Researcher: The target is a phage tail assembly protein from Sphingomonadaceae, possibly just one domain of it: METPVPAAAKTPKFKTHTLDEPIVRGETTIKELTVRKPNPGHLRGLTLNAVSTGDVTALTKLLPRITEPALTEQEIASGVLEVQDLTDLCEIVVDFLFTKARREVLPTT

The starting design is a 65-residue minibinder: SKTERALRKFARFGRKVLRERRENGASREEREARVEQHAEFLAEERGDEDLRRRFFAELREELEQ

The two are predicted to dock like this:
Amino acid sequence: METPVPAAAKTPKFKTHTLDEPIVRGETTIKELTVRKPNPGHLRGLTLNAVSTGDVTALTKLLPRITEPALTEQEIASGVLEVQDLTDLCEIVVDFLFTKARREVLPTT
Amino acid sequence: SKTERALRKFARFGRKVLRERRENGASREEREARVEQHAEFLAEERGDEDLRRRFFAELREELEQ
Repeated sequence: METPVPAAAKTPKFKTHTLDEPIVRGETTIKELTVRKPNPGHLRGLTLNAVSTGDVTALTKLLPRITEPALTEQEIASGVLEVQDLTDLCEIVVDFLFTKARREVLPTT
Repeated sequence: SKTERALRKFARFGRKVLRERRENGASREEREARVEQHAEFLAEERGDEDLRRRFFAELREELEQ
């Protein structure tokens, strides 16, 4: 028995990105992707530090796990995903993670 | 052009990354290694070795802070 998709929280944990350069997969053309906020399962084998600090090797491994449709590492490494779109996706990911970082750390007095 | 927009956009991302790393205590060597990684990725992705040099130029001021 399939469970329904959980009810959406007030704070979205995904963002849709329209590709500047659609990806062609045989007869299918992907024109947009949904990027999910990473959870600990998505980060297995990776470190939060690497992803949140813009390590493109780590981001290349992460994006396939958090995009829908799922990207492949080959599409990212080969340039099938254009650099402009890759940059936008990377910014979405780090923005998910930077927003968790304190913007103003106020010491408790 | 697409290449110019890609370069500027990726460089902006790179500067954002370097700023965060500097503020979090990353060494100059670590920050330079990240720039090298990004430059190599961009040059390989576009098949344009000149982009490696141009990317470093875009990041130089941020790297020197």

How does it sit?

Modeller: The structures are predictions, and every verdict on binding is computed from them, not measured. Two binder helices form the interface. On the first, F10 and F13 lie against the target helix bearing T87, while K9 and K16 pair with target D88 and D95. On the second, R34, Q37 and H38 hydrogen-bond to the target's T53–T57 stretch, and F41, L42, E45 and R46 gather around target V83 and L86.

Researcher: Binder R21 rests against target T53. What does R21M do?

Modeller: It is predicted to improve binding, and this mutant becomes the incumbent, the design that further replacements build on. M21 keeps the T53 contact, and binder K9 gains a salt bridge to target D20. Methionine may supply the same packing without an unpaired charge.

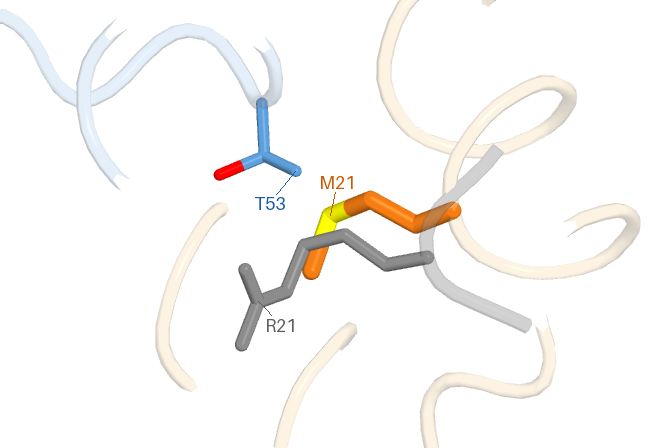
R21M beside target T53, with the old side chain gray, the new one orange and target residues blue. Only one of the repeated predictions is pictured each time, with dashes for its possible hydrogen bonds; a bond that most other predictions lack is treated as absent in the text.

Researcher: What about R34L+Q37H? R34 hydrogen-bonds to target T53, and Q37 to target D55 and the V56 backbone.

Modeller: Predicted affinity decreases. L34 merely touches T53, while H37 keeps the backbone bond but loses the one to D55. The missing hydrogen bonds are a likely cost, though I cannot divide it between the replacements.

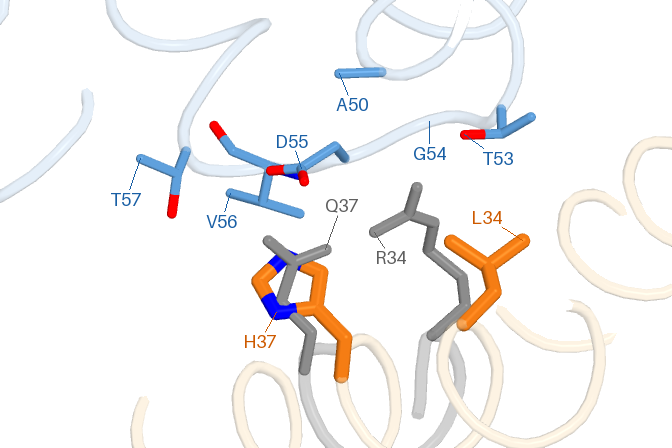
R34L+Q37H with target A50 and T53 through T57.

Researcher: And Q37R alone, where the glutamine bonds to and lies against target D55 and V56?

Modeller: That is expected to reduce affinity sharply. R37 forms a salt bridge with D55 but gives up the packing and the V56 backbone bond. Complementary charge apparently cannot make up for the fit of glutamine's amide.

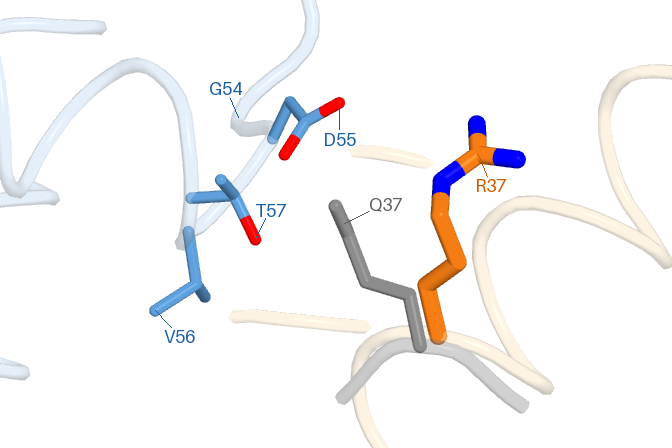
Q37R with target G54, D55, V56 and T57.

Researcher: How does K9N+E45V fare? K9 pairs with target D20 and D88, and E45 touches target V83.

Modeller: It is strongly disfavored by the calculation, which finds no reliable placement for the binder. Asparagine is short and neutral, so it cannot reproduce lysine's salt bridges, but the valine could also be responsible.

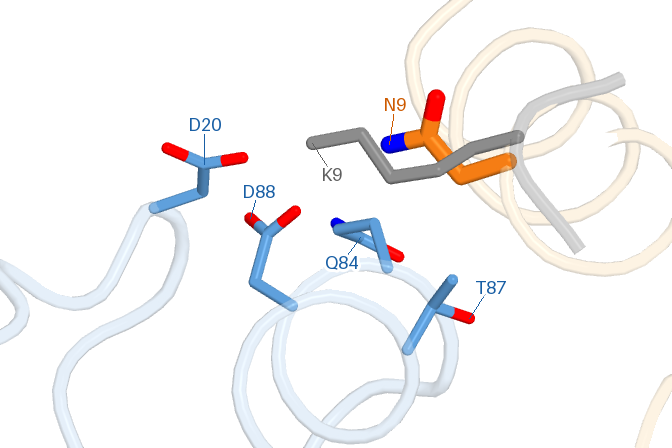
K9N laid onto the earlier design's pose, with target D20, Q84, T87 and D88.

Researcher: R34Y+E45W puts aromatic rings where the binder bonds to target T53 and touches target V83. What happens?

Modeller: Predicted affinity decreases steeply, and the arrangement of the complex becomes uncertain. There are no trustworthy new contacts to read. Loss of arginine's hydrogen bonds and crowding by either ring are both plausible.

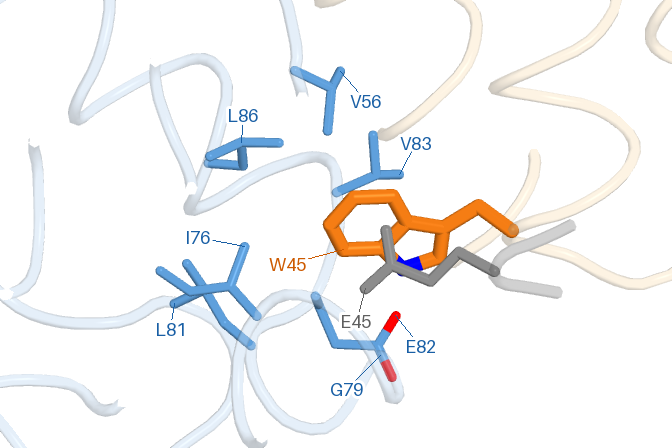
E45W with target V56, I76, V83, L86 and nearby residues.

Researcher: F10 leans on target T87 in the incumbent. What about F10Y?

Modeller: It is predicted to impair binding severely, leaving no dependable pose. Only a hydroxyl is added, so I infer that this spot lacks either room or a partner for a polar tip.

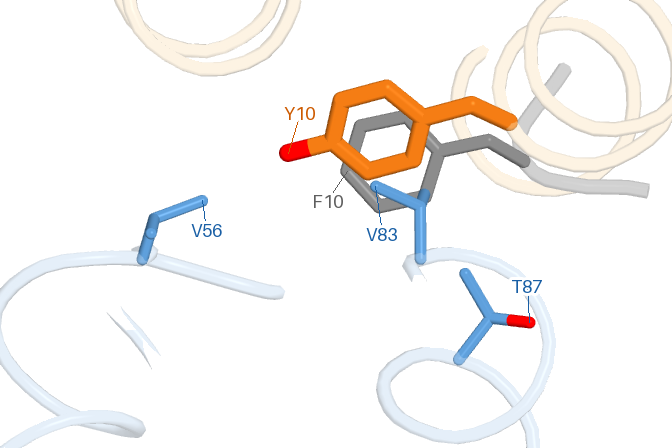
F10Y with target V56, V83 and T87.

Researcher: Take V17T+N24Y. V17 touches target T53 and G54, while N24 has no lasting contact.

Modeller: The pair is expected to reduce affinity. Y24 reaches target N49, T53 and L106 and hydrogen-bonds to S52, but T17 loses G54, and binder K9 loses its D20 salt bridge and its packing on T87 and D88. New contacts at one end of the helix may come at the expense of the other.

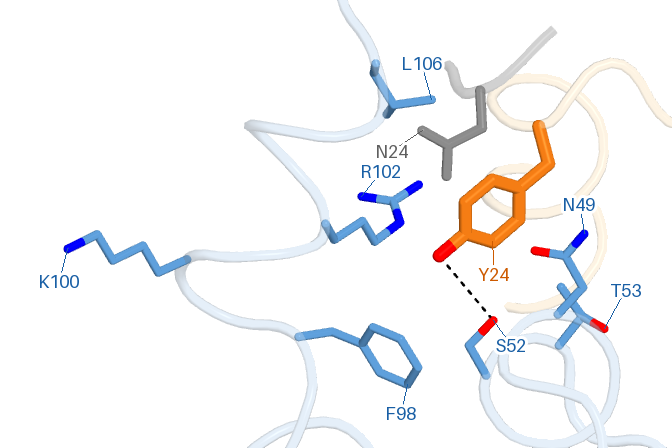
N24Y with target N49, S52, T53, L106 and nearby residues.

Researcher: What of F13L+E23A? F13 covers target T87, C90, E91 and V94, and E23 has no regular partner.

Modeller: The calculation disfavors it. L13 retains T87 and E91 but no longer reaches C90 or V94. Binder R5 and R12 gain salt bridges, while K9 loses one. Leucine is probably too small for this patch, although the alanine's effect is not separated.

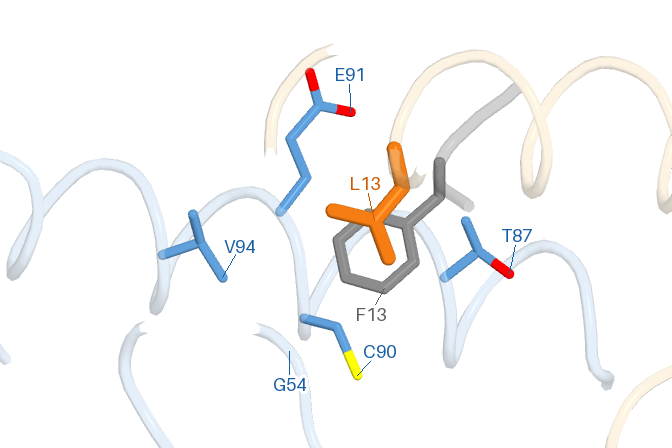
F13L with target G54, T87, C90, E91 and V94.

Researcher: And R34Y+H38M? R34 bonds to target T53, and H38 to the backbone of target G54.

Modeller: Predicted affinity decreases greatly, with no convincing binding mode. Methionine cannot donate histidine's hydrogen bond, and tyrosine is a poor mimic of arginine, so the hold on this turn of the target may be lost.

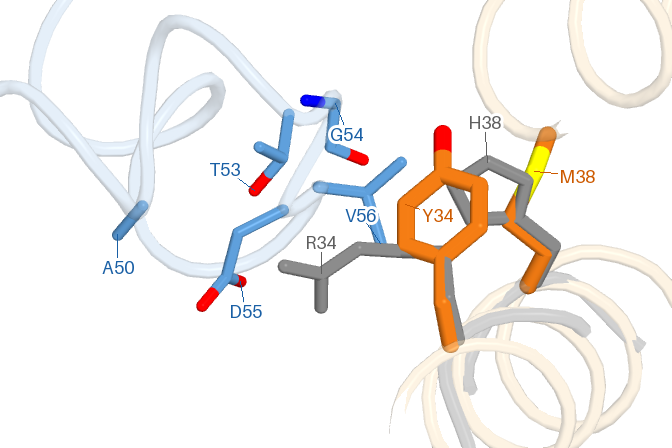
R34Y+H38M laid onto the earlier design's pose, with target A50 and T53 through V56.

Researcher: F10K+R46L changes a contact with target T87 and a salt bridge to target E82. How does it do?

Modeller: It is predicted to impair binding badly, and the binder finds no settled position. A charge at position 10 would fit the trouble suggested by tyrosine's polar tip, but leucine also removes the possibility of pairing with E82.

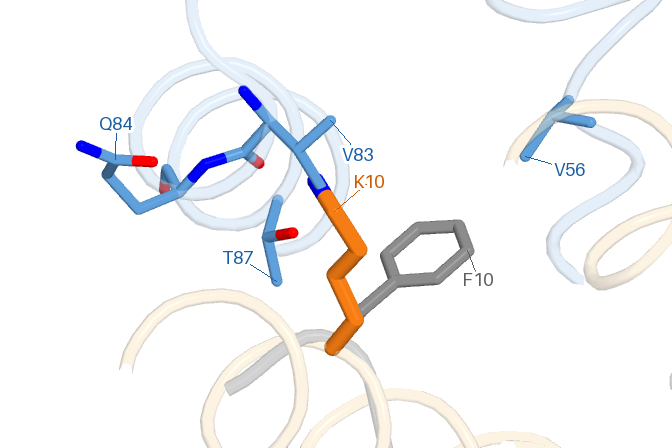
F10K laid onto the earlier design's pose, with target V56, V83, Q84 and T87.

Researcher: What about Q37N+F41E? Q37 bonds to target D55 and V56, and F41 sits on target V56 and L86.

Modeller: This mutant is heavily disfavored by the calculation, and its pose is unreliable. Glutamate would face a hydrophobic patch, and asparagine may be too short for glutamine's bonds. Either could account for the result.

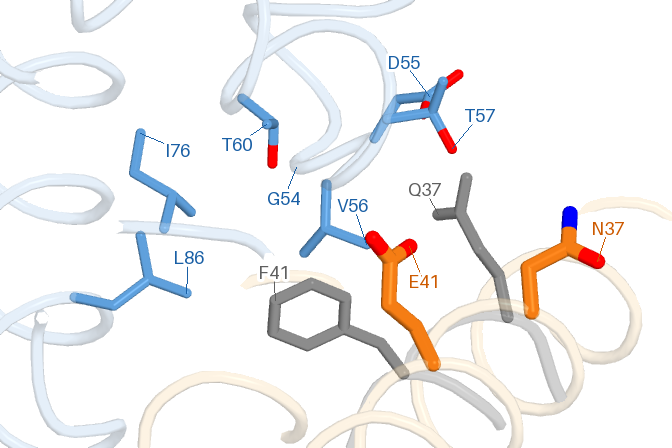
Q37N+F41E laid onto the earlier design's pose, with target D55, V56, L86 and nearby residues.

Researcher: Consider E20I+E45R. Binder E20 has no consistent contact in the incumbent, and E45 touches target V83.

Modeller: It is expected to enhance affinity greatly and becomes the incumbent. I20 meets target F98, plausibly giving that ring a better, nonpolar neighbour. R45 keeps V83 and hydrogen-bonds to the backbone of target I76 and L81. Both look useful, but they arrive together, so neither earns sole credit.

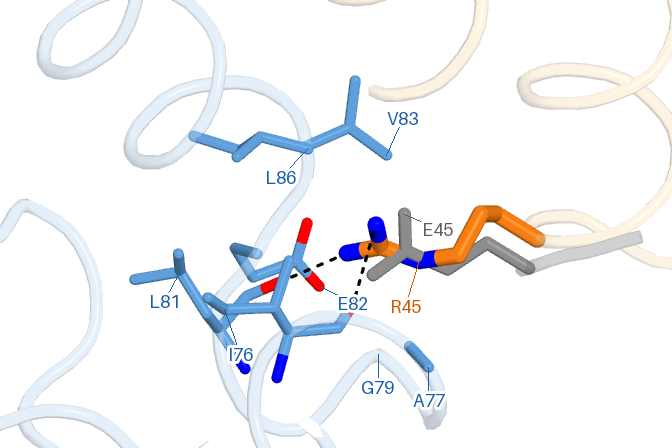
E45R with target I76, L81, V83 and nearby residues.

Researcher: How about R34H+R45K, replacing the arginines that bond to target T53 and to the I76 and L81 backbone?

Modeller: Predicted affinity decreases substantially. K45 keeps those backbone bonds and adds target S78. H34 retains the T53 backbone bond but loses the side-chain bond and the G54 contact. That makes position 34 the likelier cause, though it is not isolated.

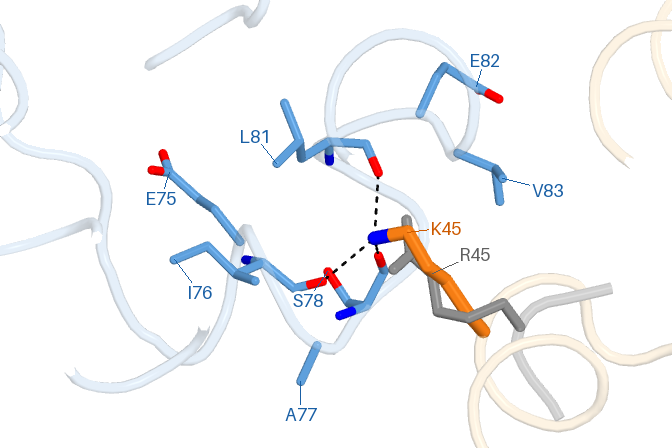
R45K with target I76, S78, L81, V83 and nearby residues.

Researcher: And N24G+R45E? N24 only grazes target N49, T53 and F98, while R45 bonds to the target backbone at I76 and L81.

Modeller: Predicted affinity is essentially unchanged, and the incumbent stays. G24 has no persistent contact, while E45 touches V83 and shows a backbone bond to target G79. So arginine appears dispensable here. This hints that I20 drives the earlier gain, unless the glycine is masking a loss.

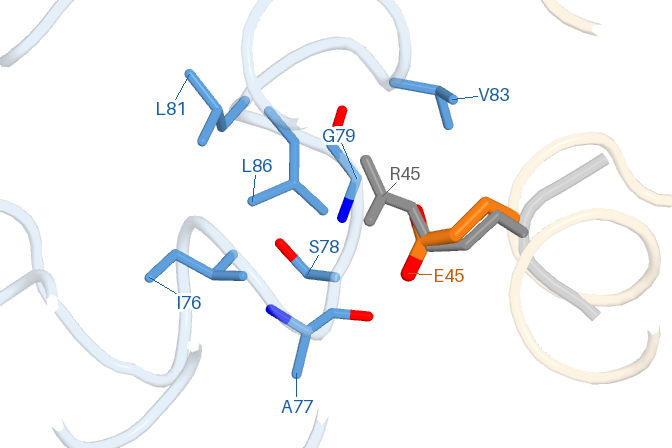
R45E with target I76, G79, L81, V83 and nearby residues.

Researcher: What does F10L+F41L do? F10 touches target T87, and F41 touches target V56 and L86.

Modeller: It is favored by the calculation and takes over as the incumbent. L10 keeps T87, and L41 keeps both partners while adding target V83. Leucines stay hydrophobic with less bulk and may let the helices settle more snugly, though their separate contributions are unknown.

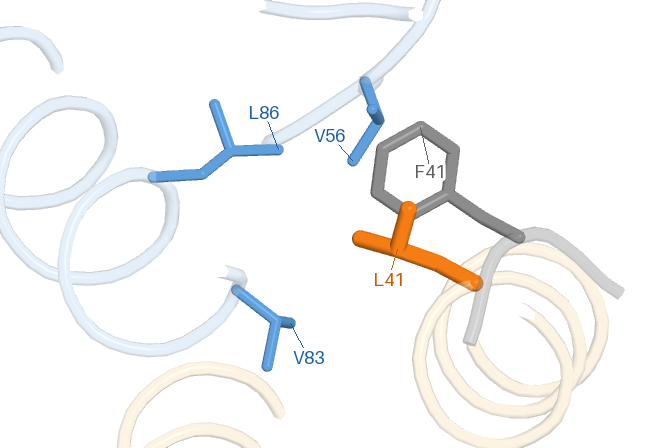
F41L with target V56, V83 and L86.

Researcher: What about A6T+V17H? A6 lies against target Q84, and V17 against target T53.

Modeller: It is expected to reduce affinity markedly. T6 hydrogen-bonds to Q84 and H17 to the target's S52 backbone, yet binder K9 and L10 both lose T87, and K9 loses its packing on D88. The larger side chains may shift the first helix out of its seat.

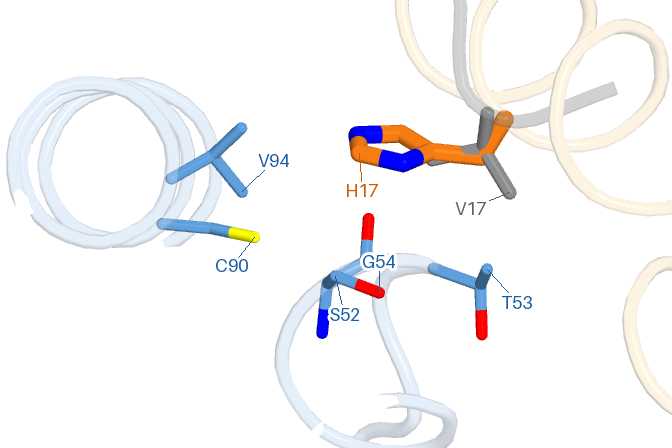
V17H with target S52, T53, G54, C90 and V94.

Researcher: Binder R12 just brushes target E91. What does R12M do?

Modeller: Predicted affinity hardly moves, so the incumbent remains. M12 makes no sustained contact, which suggests a peripheral position whose charge matters little.

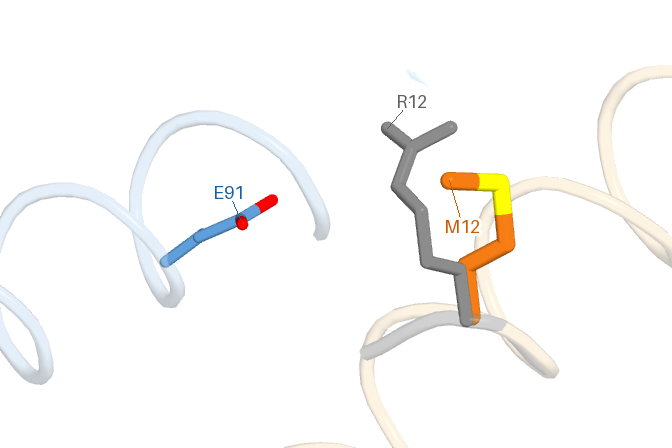
R12M with target E91.

Researcher: And K2H? K2 has a salt bridge to target E21 and a backbone hydrogen bond with target Q84.

Modeller: The calculation is about neutral on it, and it is not kept. H2 only skims E21 and Q84. Contacts at this exposed helix end probably contribute little.

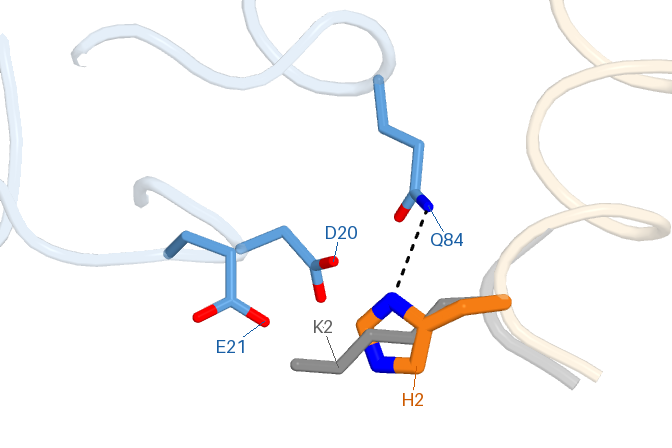
K2H with target D20, E21 and Q84.

Researcher: Which design comes out best overall?

Modeller: The one carrying F10L+E20I+R21M+F41L+E45R. It has a confidently modelled interface and is predicted to bind far better than the start. Its sequence is: SKTERALRKLARFGRKVLRIMRENGASREEREARVEQHAELLAERRGDEDLRRRFFAELREELEQ

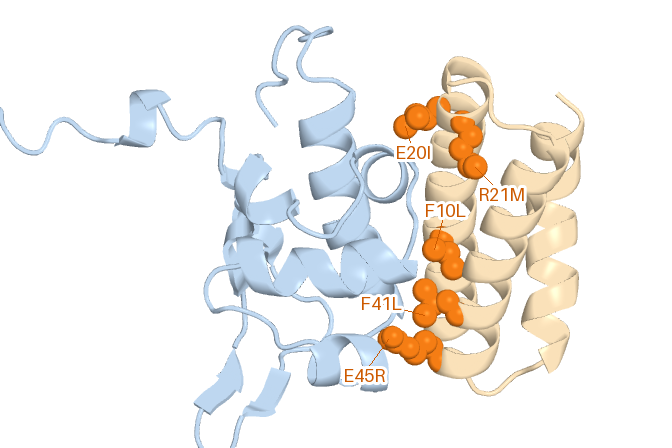
The whole final complex, with the target pale blue, the binder pale orange and side chains that differ from the start as orange spheres.

Researcher: What does this target want from a binder?

Modeller: The predictions favor hydrophobic side chains matched to their sites: leucines at binder positions 10 and 41 against target T87, V56, V83 and L86, phenylalanine at 13 reaching C90 and V94, isoleucine at 20 beside F98, and methionine at 21 on T53. They also favor keeping binder R34, Q37 and H38 hydrogen-bonded to the target's T53–T57 stretch, and K9 paired with target D88. Binder positions 2 and 12 look tolerant, and 45 appears to accept arginine or glutamate.

The predictions argue most directly against tyrosine at 10 and arginine at 37. Paired replacements also caution against charge at 10 or 41, enlarging 6 and 17 together, and replacing R34. An extra hydrogen bond or salt bridge is not expected to help if it costs the existing fit.